# A nanobody against a Caenorhabditis galectin

A tryptophan sits in a loop at one edge of our site, offering a broad, flat ring to anything that approaches. It belongs to our target, a Caenorhabditis galectin, from a family of sugar-binding proteins.

Here is the target sequence: MAAPILNPSVPGTFALPFGVRSGLQIAVNGLVKHKKDFVVNLISGGNIALHVNFRFEKQKIVAINAKIDNAWGNEISHANPLHHDQAFDLQIRVYPGYFHITTNGVLLGDFPHRLPFESIQAINLEGKVHINNVQYSQFH

And here is the starting nanobody, our binder: QVQLQESGGGLVQAGGSLRLSCAVSGITISDYWLYWYRQAPGKQRELVAIIFNNGFKLYADSAKGRFTISRDNTKNTVYLQMDNLKPEDTAVYYCNADDLLDDYWGQGTQVTVSS

Structure prediction before any mutation:
């Protein structure tokens, strides 16, 4: 089990210390301080394999997408269940066919892989959010 | 008005070194993910290196161990130090700045590595 990323600065990009495989769970634990958008990205070279954008400012949605060869794909979305001054987790589970994405127990979506998940190298944190840690575990 | 201007390209013998610079105006580079790409004749543009806003770096396999991306926020400039150059490194090199909303490209600088 790889060590967690403790108290990462935002914005920031951090290496995943292992190859991403099916059965991996990435948990991002934090606190929504303001009604401001924040983003968690899984990075594959110049591409974004998974983009999870918690929007508060215009629409209260979570937008999920990928960016490949400098082009955004088709977005999926869910109502944003988070509110300011709330502790949260974001759990990203890697299944063979998709990411299973939940926050505070709410399913945000199953996002089919658009890039090989083995190509993911880093996690990126953006926007106005406090992140306590990023943790890794096996599920199943 | 956002401008990215690459410089430092040219002709160099195999095994030599070049340092590319990308002078940026109109944006503050510390707010952006900063890239170097290259494109050889008849090939697709390919990633060379990225430096993220916290200084984390990623390199393409072809660049690892030979190239170093860096930045100087006080000069608003991005660099690519290229060492142990090979003929297959011959390409036009582009810098790119991206903040997930807007992206900006330079015009490119030619690097030619002779055998």
């Amino acid at each position: 089990m790889a060590a967690p990323i403790l108290n990462p600065s935002v914005p920031g990009t951090f290496a995943l210390p292992f190859g991403v495989r099916s059965g991996l769970q990435i948990a991002v634990n934090g606190l929504v301080k303001h009604k401001k958008d924040f983003v968690v990205n899984l990075i594959s070279g110049g591409n974004i394999a998974l983009h999870v954008n918690f929007r508060f400012e215009k629409q209260k949605i979570v937008a999920i997408n990928a960016k490949i060869d400098n082009a955004w794909g088709n977005e999926i979305s869910h109502a944003n269940p988070l509110h300011h001054d709330q502790a949260f987790d974001l759990q990203i589970r890697v299944y063979p066919g998709y990411f299973h994405i939940t926050t505070n127990g709410v399913l945000l979506g199953d996002f089919p892989h658009r890039l090989p998940f083995e190509s993911i190298q880093a996690i990126n944190l953006e926007g106005k959010v406090h992140i306590n840690n990023v943790q890794y575990s096996q599920f199943h | 008005q956002v401008q990215l201007q690459e410089s430092g390209g040219g002709l160099v013998q195999a095994g030599g070194s070049l340092r590319l610079s990308c002078a940026v105006s109109g944006i503050t580079i510390s707010d952006y993910w900063l890239y170097w790409y290259r494109q050889a004749p008849g090939k697709q543009r390919e990633l060379v290196a990225i430096i993220f806003n916290n200084g984390f770096k990623l390199y393409a396999d072809s660049a690892k161990g030979r190239f170093t991306i860096s930045r100087d926020n006080t000069k608003n400039t991005v660099y690519l130090q290229m060492d142990n150059l090979k003929p297959e490194d011959t390409a036009v090199y582009y810098c790119n700045a991206d903040d997930l909303l807007d992206d900006y490209w330079g015009q490119g600088t030619q690097v030619t590595v002779s055998s």

Every structure we look at is a model, and every verdict comes from computation, with no affinity measured. Numbering runs sequentially along each chain, without an antibody scheme.

At the start, the binder's W33, in CDR1, lies against target I43, I48 and N124 and hydrogen bonds to target E126. CDR2 covers the target from P11 to A15, while CDR3 reaches target K67 and N70. All swaps are in the binder, and each mutant is compared with the template, the best design so far.

## 1. N54D and D98G

The predicted effect of this pair is positive. In CDR2, D54 does what asparagine did, resting on target G12 and T13 and hydrogen bonding to the T13 backbone. In CDR3, glycine gives up the salt bridge to target K67, while binder L100 gains contact with target H51 and W72. Binder F56 and L58 lose their packing on target A122 and Q121, respectively.

Perhaps glycine lets the loop settle differently, but we cannot separate the two swaps. Both enter the template.

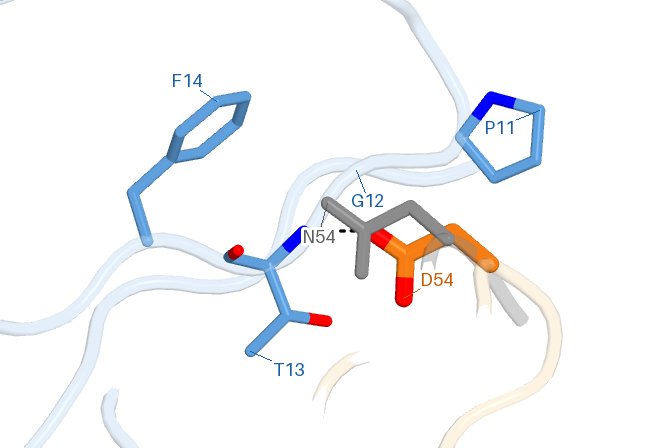
N54D beside target P11 to F14, with the old side chain gray, the new one orange and target residues blue. Here and below, any dashes link polar atoms that lie close in one sampled model; the text follows the consensus of the predictions, so the two can differ.

## 2. F56T and L58N

This mutant comes out far behind in the prediction. The template's F56 lies on target T13 and A15, and L58 grazes target I43, G45 and Q121. With smaller, polar residues at both CDR2 positions, the model cannot place the nanobody reliably. Lost nonpolar surface is a plausible cause.

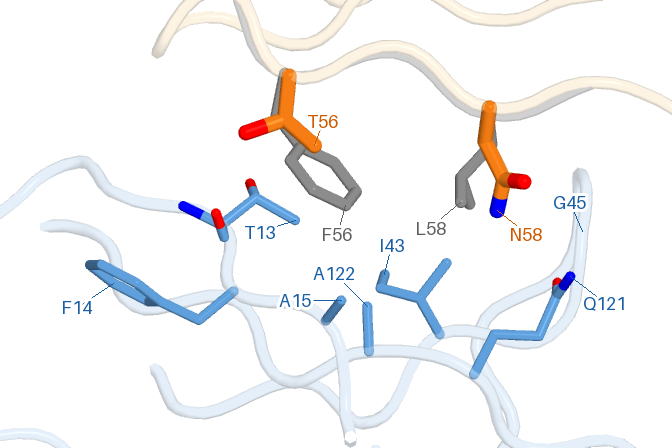
F56T and L58N overlaid on the template pose, near target T13, A15 and Q121.

## 3. W33Y and D103N

Together these swaps are predicted to be strongly deleterious, and no dependable complex emerges. Binder D103, in CDR3, only brushes target N70, whereas W33 both covers two target isoleucines and bonds to E126. Tyrosine is also an aromatic hydrogen-bond donor, but with a smaller ring and different geometry. That makes W33Y the likelier culprit.

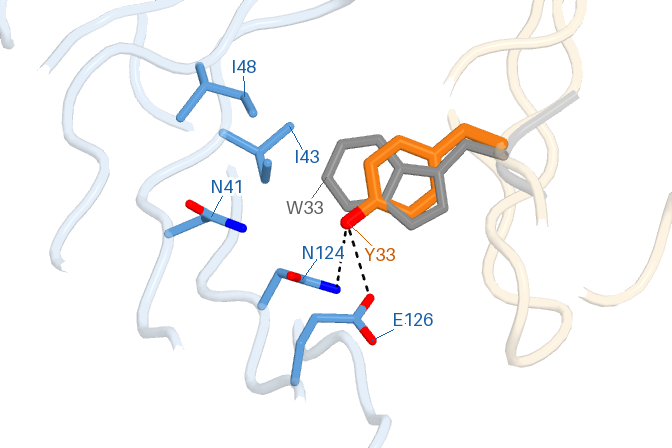
W33Y among target I43, I48, N124 and E126.

## 4. D54N and F56L

Predicted binding is sharply reduced, and the pose becomes uncertain. Asparagine at 54 already bonds to the target T13 backbone in the starting design, so suspicion falls on F56L. Leucine is hydrophobic, but it may be a poor substitute for a flat ring across target T13 and A15.

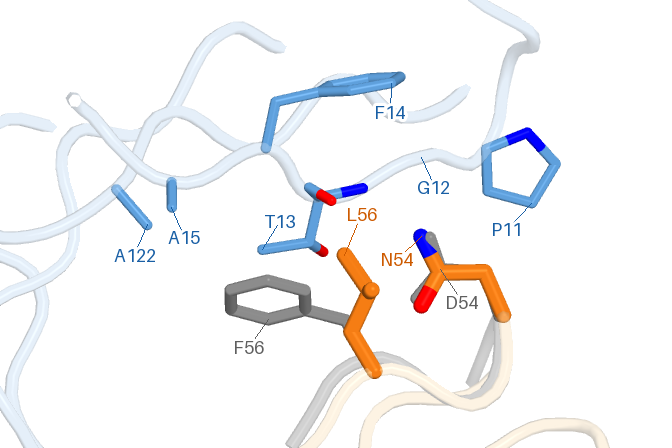
D54N and F56L superimposed on the template pose, along target P11 to A15.

## 5. W33K, N53Y, D54T and D103Y

Here the predicted effect is heavily negative. The swaps replace both binder residues that hydrogen bond to target E126, W33 and N53, along with the aspartate that holds the target T13 backbone. They also put a bulky ring near target N70. With no credible pose to inspect, we cannot apportion the damage.

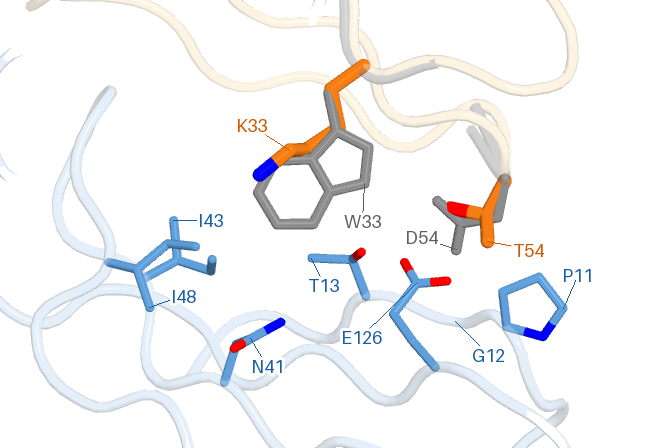
W33K and D54T in the template pose, with target T13, I43, I48 and E126.

## 6. N53R and L101V

This mutant comes out ahead in the prediction. In CDR2, N53 offers target E126 a neutral hydrogen bond; arginine makes a salt bridge and also lies against target P11. Position 101, in CDR3, has no lasting target contact before or after.

Nearby, binder W33 now packs on E126, D54 adds a hydrogen bond to T13, and F56 reaches F14, although L100 leaves H51. Arginine's charge and reach seem the natural explanation, but it is not tested alone. We carry both swaps forward.

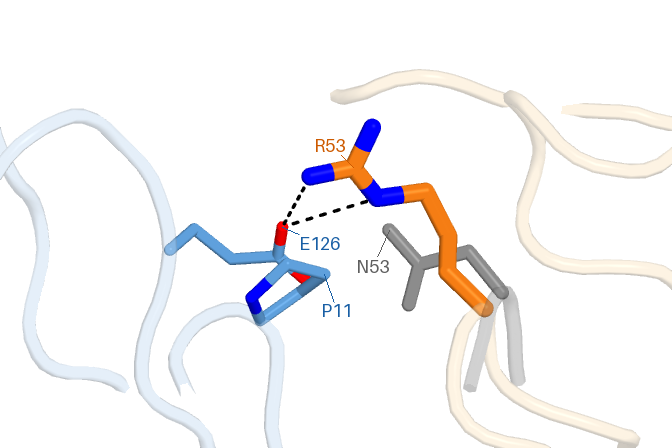
N53R next to target P11 and E126.

## 7. W33S and F56W

The prediction puts this mutant well behind, without a trustworthy pose. Serine is far too small to cover target I43 and I48 as W33 does. Meanwhile, tryptophan at 56 may be too large where phenylalanine fits over target T13, F14 and A15. Either could be responsible.

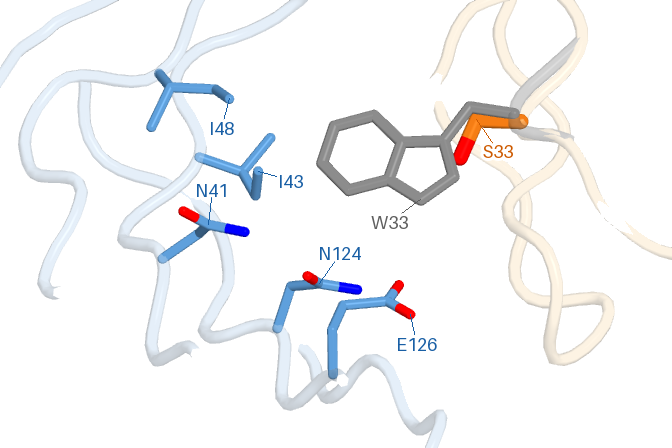
W33S set on the template pose, facing target I43, I48, N124 and E126.

## 8. W33R and R53K

These swaps are predicted to be highly deleterious, although we do have contacts to examine. Both new residues form salt bridges with target E126, and K53 still touches target P11. But R33 loses the tryptophan's packing on target I43, I48 and N124, and brings its positive charge close to target K67. Binder F56 also slips off target F14.

An extra salt bridge apparently cannot pay for lost packing and a nearby like charge.

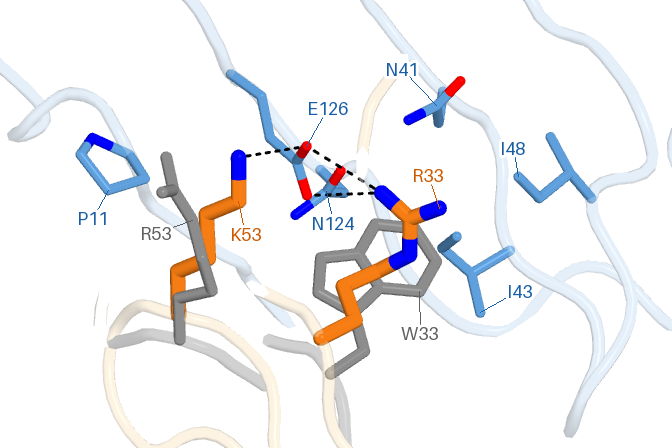
W33R and R53K with target P11, I43, I48 and E126.

## 9. F52D, R53Y, F56K and L58Y

Predicted binding falls steeply, and the model finds no convincing arrangement. Binder F52 normally spans target T13 and I43, while F56 covers T13 to A15. Both rings become charged side chains, which are costly to bury. The salt bridge from R53 to target E126 goes too, and the lightly engaged L58 grows bulkier, so several causes are possible.

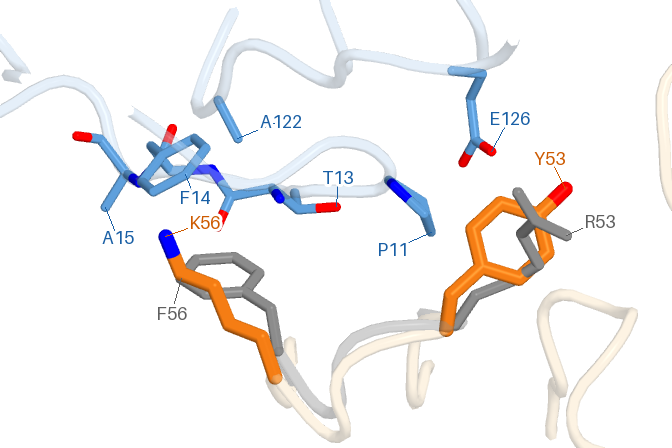
R53Y and F56K mapped onto the template pose, near target P11, T13, A15 and E126.

## 10. W33K, R53T, D54L and L100N

The predicted effect is severely negative, with no secure placement on the target. The binder gives up its W33 ring, its R53 salt bridge to E126 and the D54 carboxylate beside T13. It also trades the leucine against target W72 for a polar amide. Any of these losses could matter.

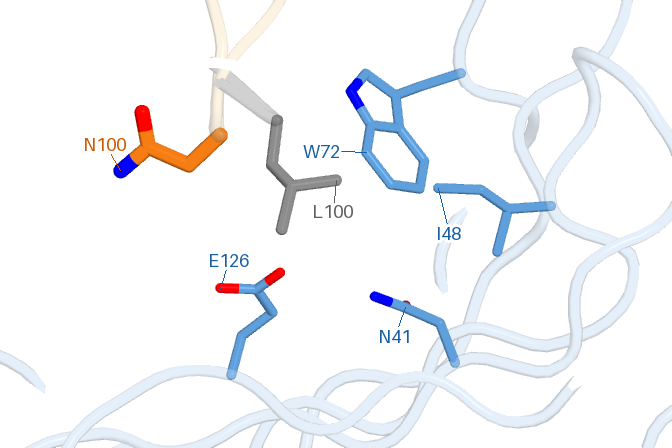
L100N shown in the template pose, with target N41, I48, W72 and E126.

## 11. F52R and R53N

This pair lands far behind in the prediction and leaves the pose unresolved. Asparagine at 53 is compatible with the complex in earlier templates, so F52R looks more suspect. It puts a charge where a ring meets target T13 and I43. Simply keeping an arginine in this loop does not appear to be enough.

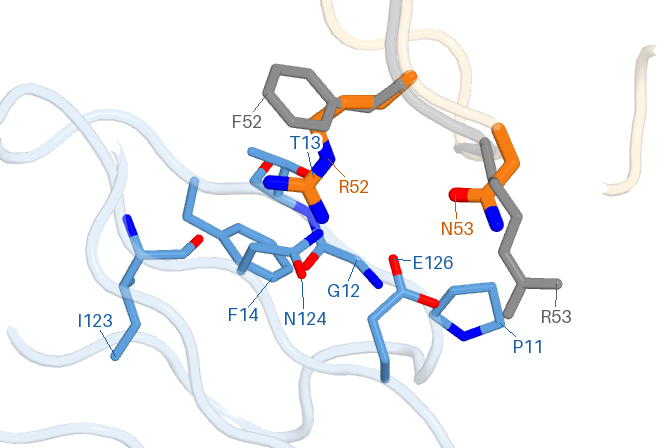
F52R and R53N laid over the template pose, beside target P11, T13 and E126.

## 12. D54N and L100Q

Predicted binding is reduced, though less drastically. N54 keeps the hydrogen bond to the target T13 backbone but loses the second bond and the packing on that residue. Q100 only skims target W72 and its surroundings, where leucine sits against the ring.

Binder F56 gains target A122, while W33 stops packing on E126. Both swapped positions seem to loosen, and either may explain the decline.

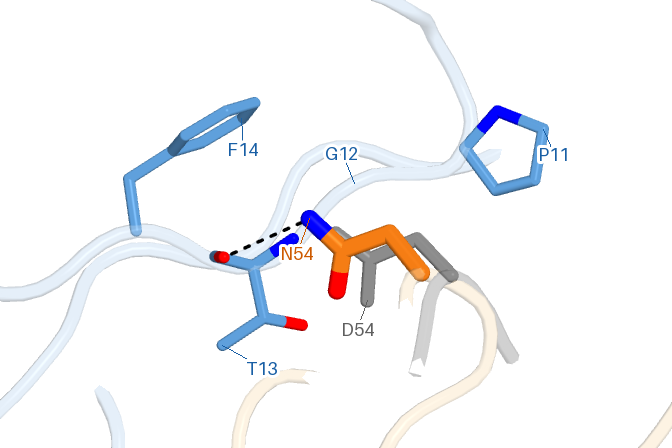
D54N alongside target P11, G12, T13 and F14.

## 13. Y35D, D54Y, F56S and L100D

This combination is predicted to be very deleterious, and the docking is unreliable. Y35, in CDR1, has only slight contact with target G46. The other swaps remove firmer interactions: the D54 carboxylate at target T13, the F56 ring over T13 to A15, and the leucine on target W72. We cannot single out one cause.

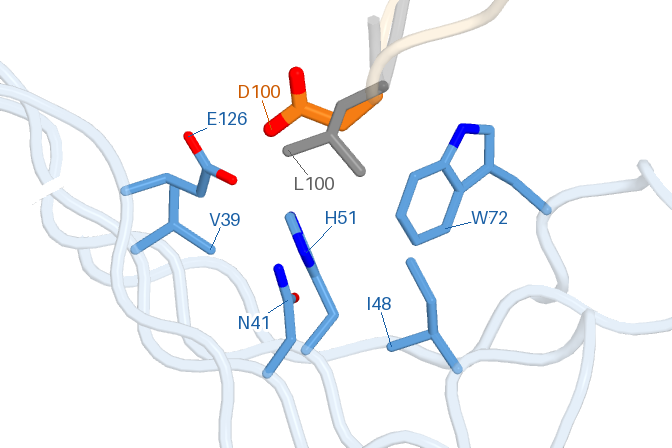
L100D placed on the template pose, among target I48, H51, W72 and E126.

## 14. W33F, I50T, D54K and F56W

Again the mutant trails badly in the prediction, with no believable pose. Phenylalanine lacks the ring NH that W33 can donate to target E126, and lysine cannot accept hydrogen bonds from target T13 as aspartate can. Position 56 grows, while I50, in CDR2 at the fringe of target G45 and G46, turns polar. Keeping 33 and 56 aromatic does not rescue this combination.

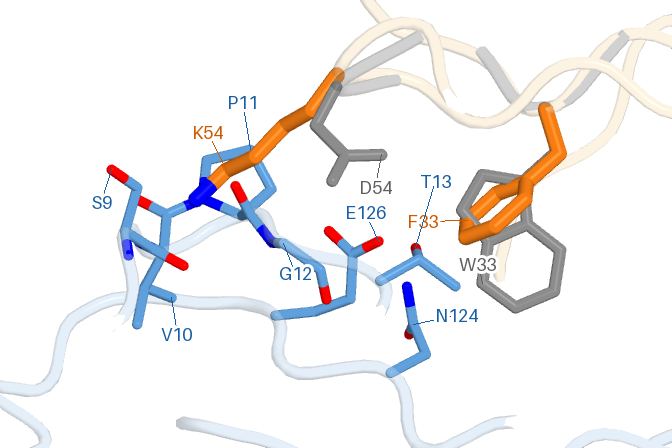
W33F and D54K overlaid on the template pose, near target G12, T13, N124 and E126.

## 15. I50L, K57T, G98D and D103N

Predicted binding is improved. In the template, binder D103 has come to hold the salt bridge with target K67. Now the restored D98 takes that role, and N103 hydrogen bonds to target N70, so CDR3 engages both residues.

L50 remains marginal at target G45 and G46, and position 57, in CDR2, still makes no steady contact. Binder L58, however, settles onto target G45 and Q121. The division of labor in CDR3 may help, though no swap is isolated. All four join the template.

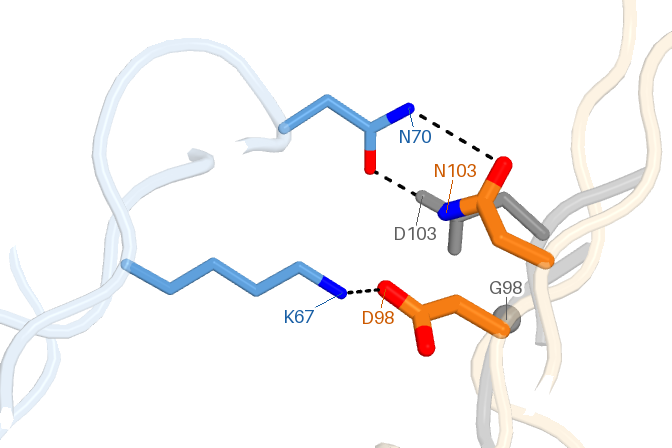
D103N and G98D with target K67 and N70.

## 16. L58Q and L100D

The predicted effect is strongly negative, and confidence in the pose is lost. L58 packs on target G45 and Q121, and L100 on target W72. Making both polar probably weakens two nonpolar contacts at once, and a carboxylate is a poor partner for the face of a tryptophan.

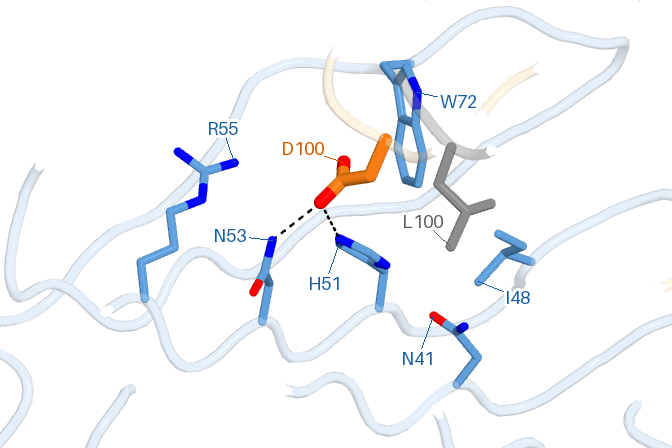
L100D near target I48, H51 and W72.

## What the predictions favor

The best design is mutant 15, which comes out far ahead of the start and has a confidently predicted interface. It carries I50L, N53R, N54D, K57T, L101V and D103N.

Its sequence is: QVQLQESGGGLVQAGGSLRLSCAVSGITISDYWLYWYRQAPGKQRELVALIFRDGFTLYADSAKGRFTISRDNTKNTVYLQMDNLKPEDTAVYYCNADDLVDNYWGQGTQVTVSS

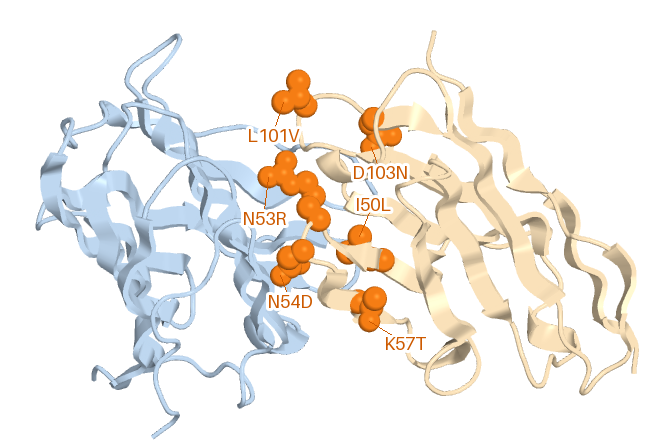
The final complex, with the target pale blue, the binder pale orange and side chains that differ from the start as orange spheres.

The predictions favor an aromatic core: binder W33 covering target I43 and I48 while bonding to E126, F52 spanning T13 and I43, and F56 lying along T13 to A15. Every mutant that changes one of these falls far behind, although always with other swaps present.

Around that core, they favor arginine at binder 53 for target E126, and aspartate at 54 for T13. In CDR3, the preferred arrangement pairs an aspartate with target K67 and N103 with target N70. Leucines suit position 58, against target G45 and Q121, and position 100, against W72.

The models argue against resizing the core rings, replacing nonpolar contacts with polar or charged groups, and placing positive charge near target K67. On this surface, they favor salt bridges that leave the packing intact.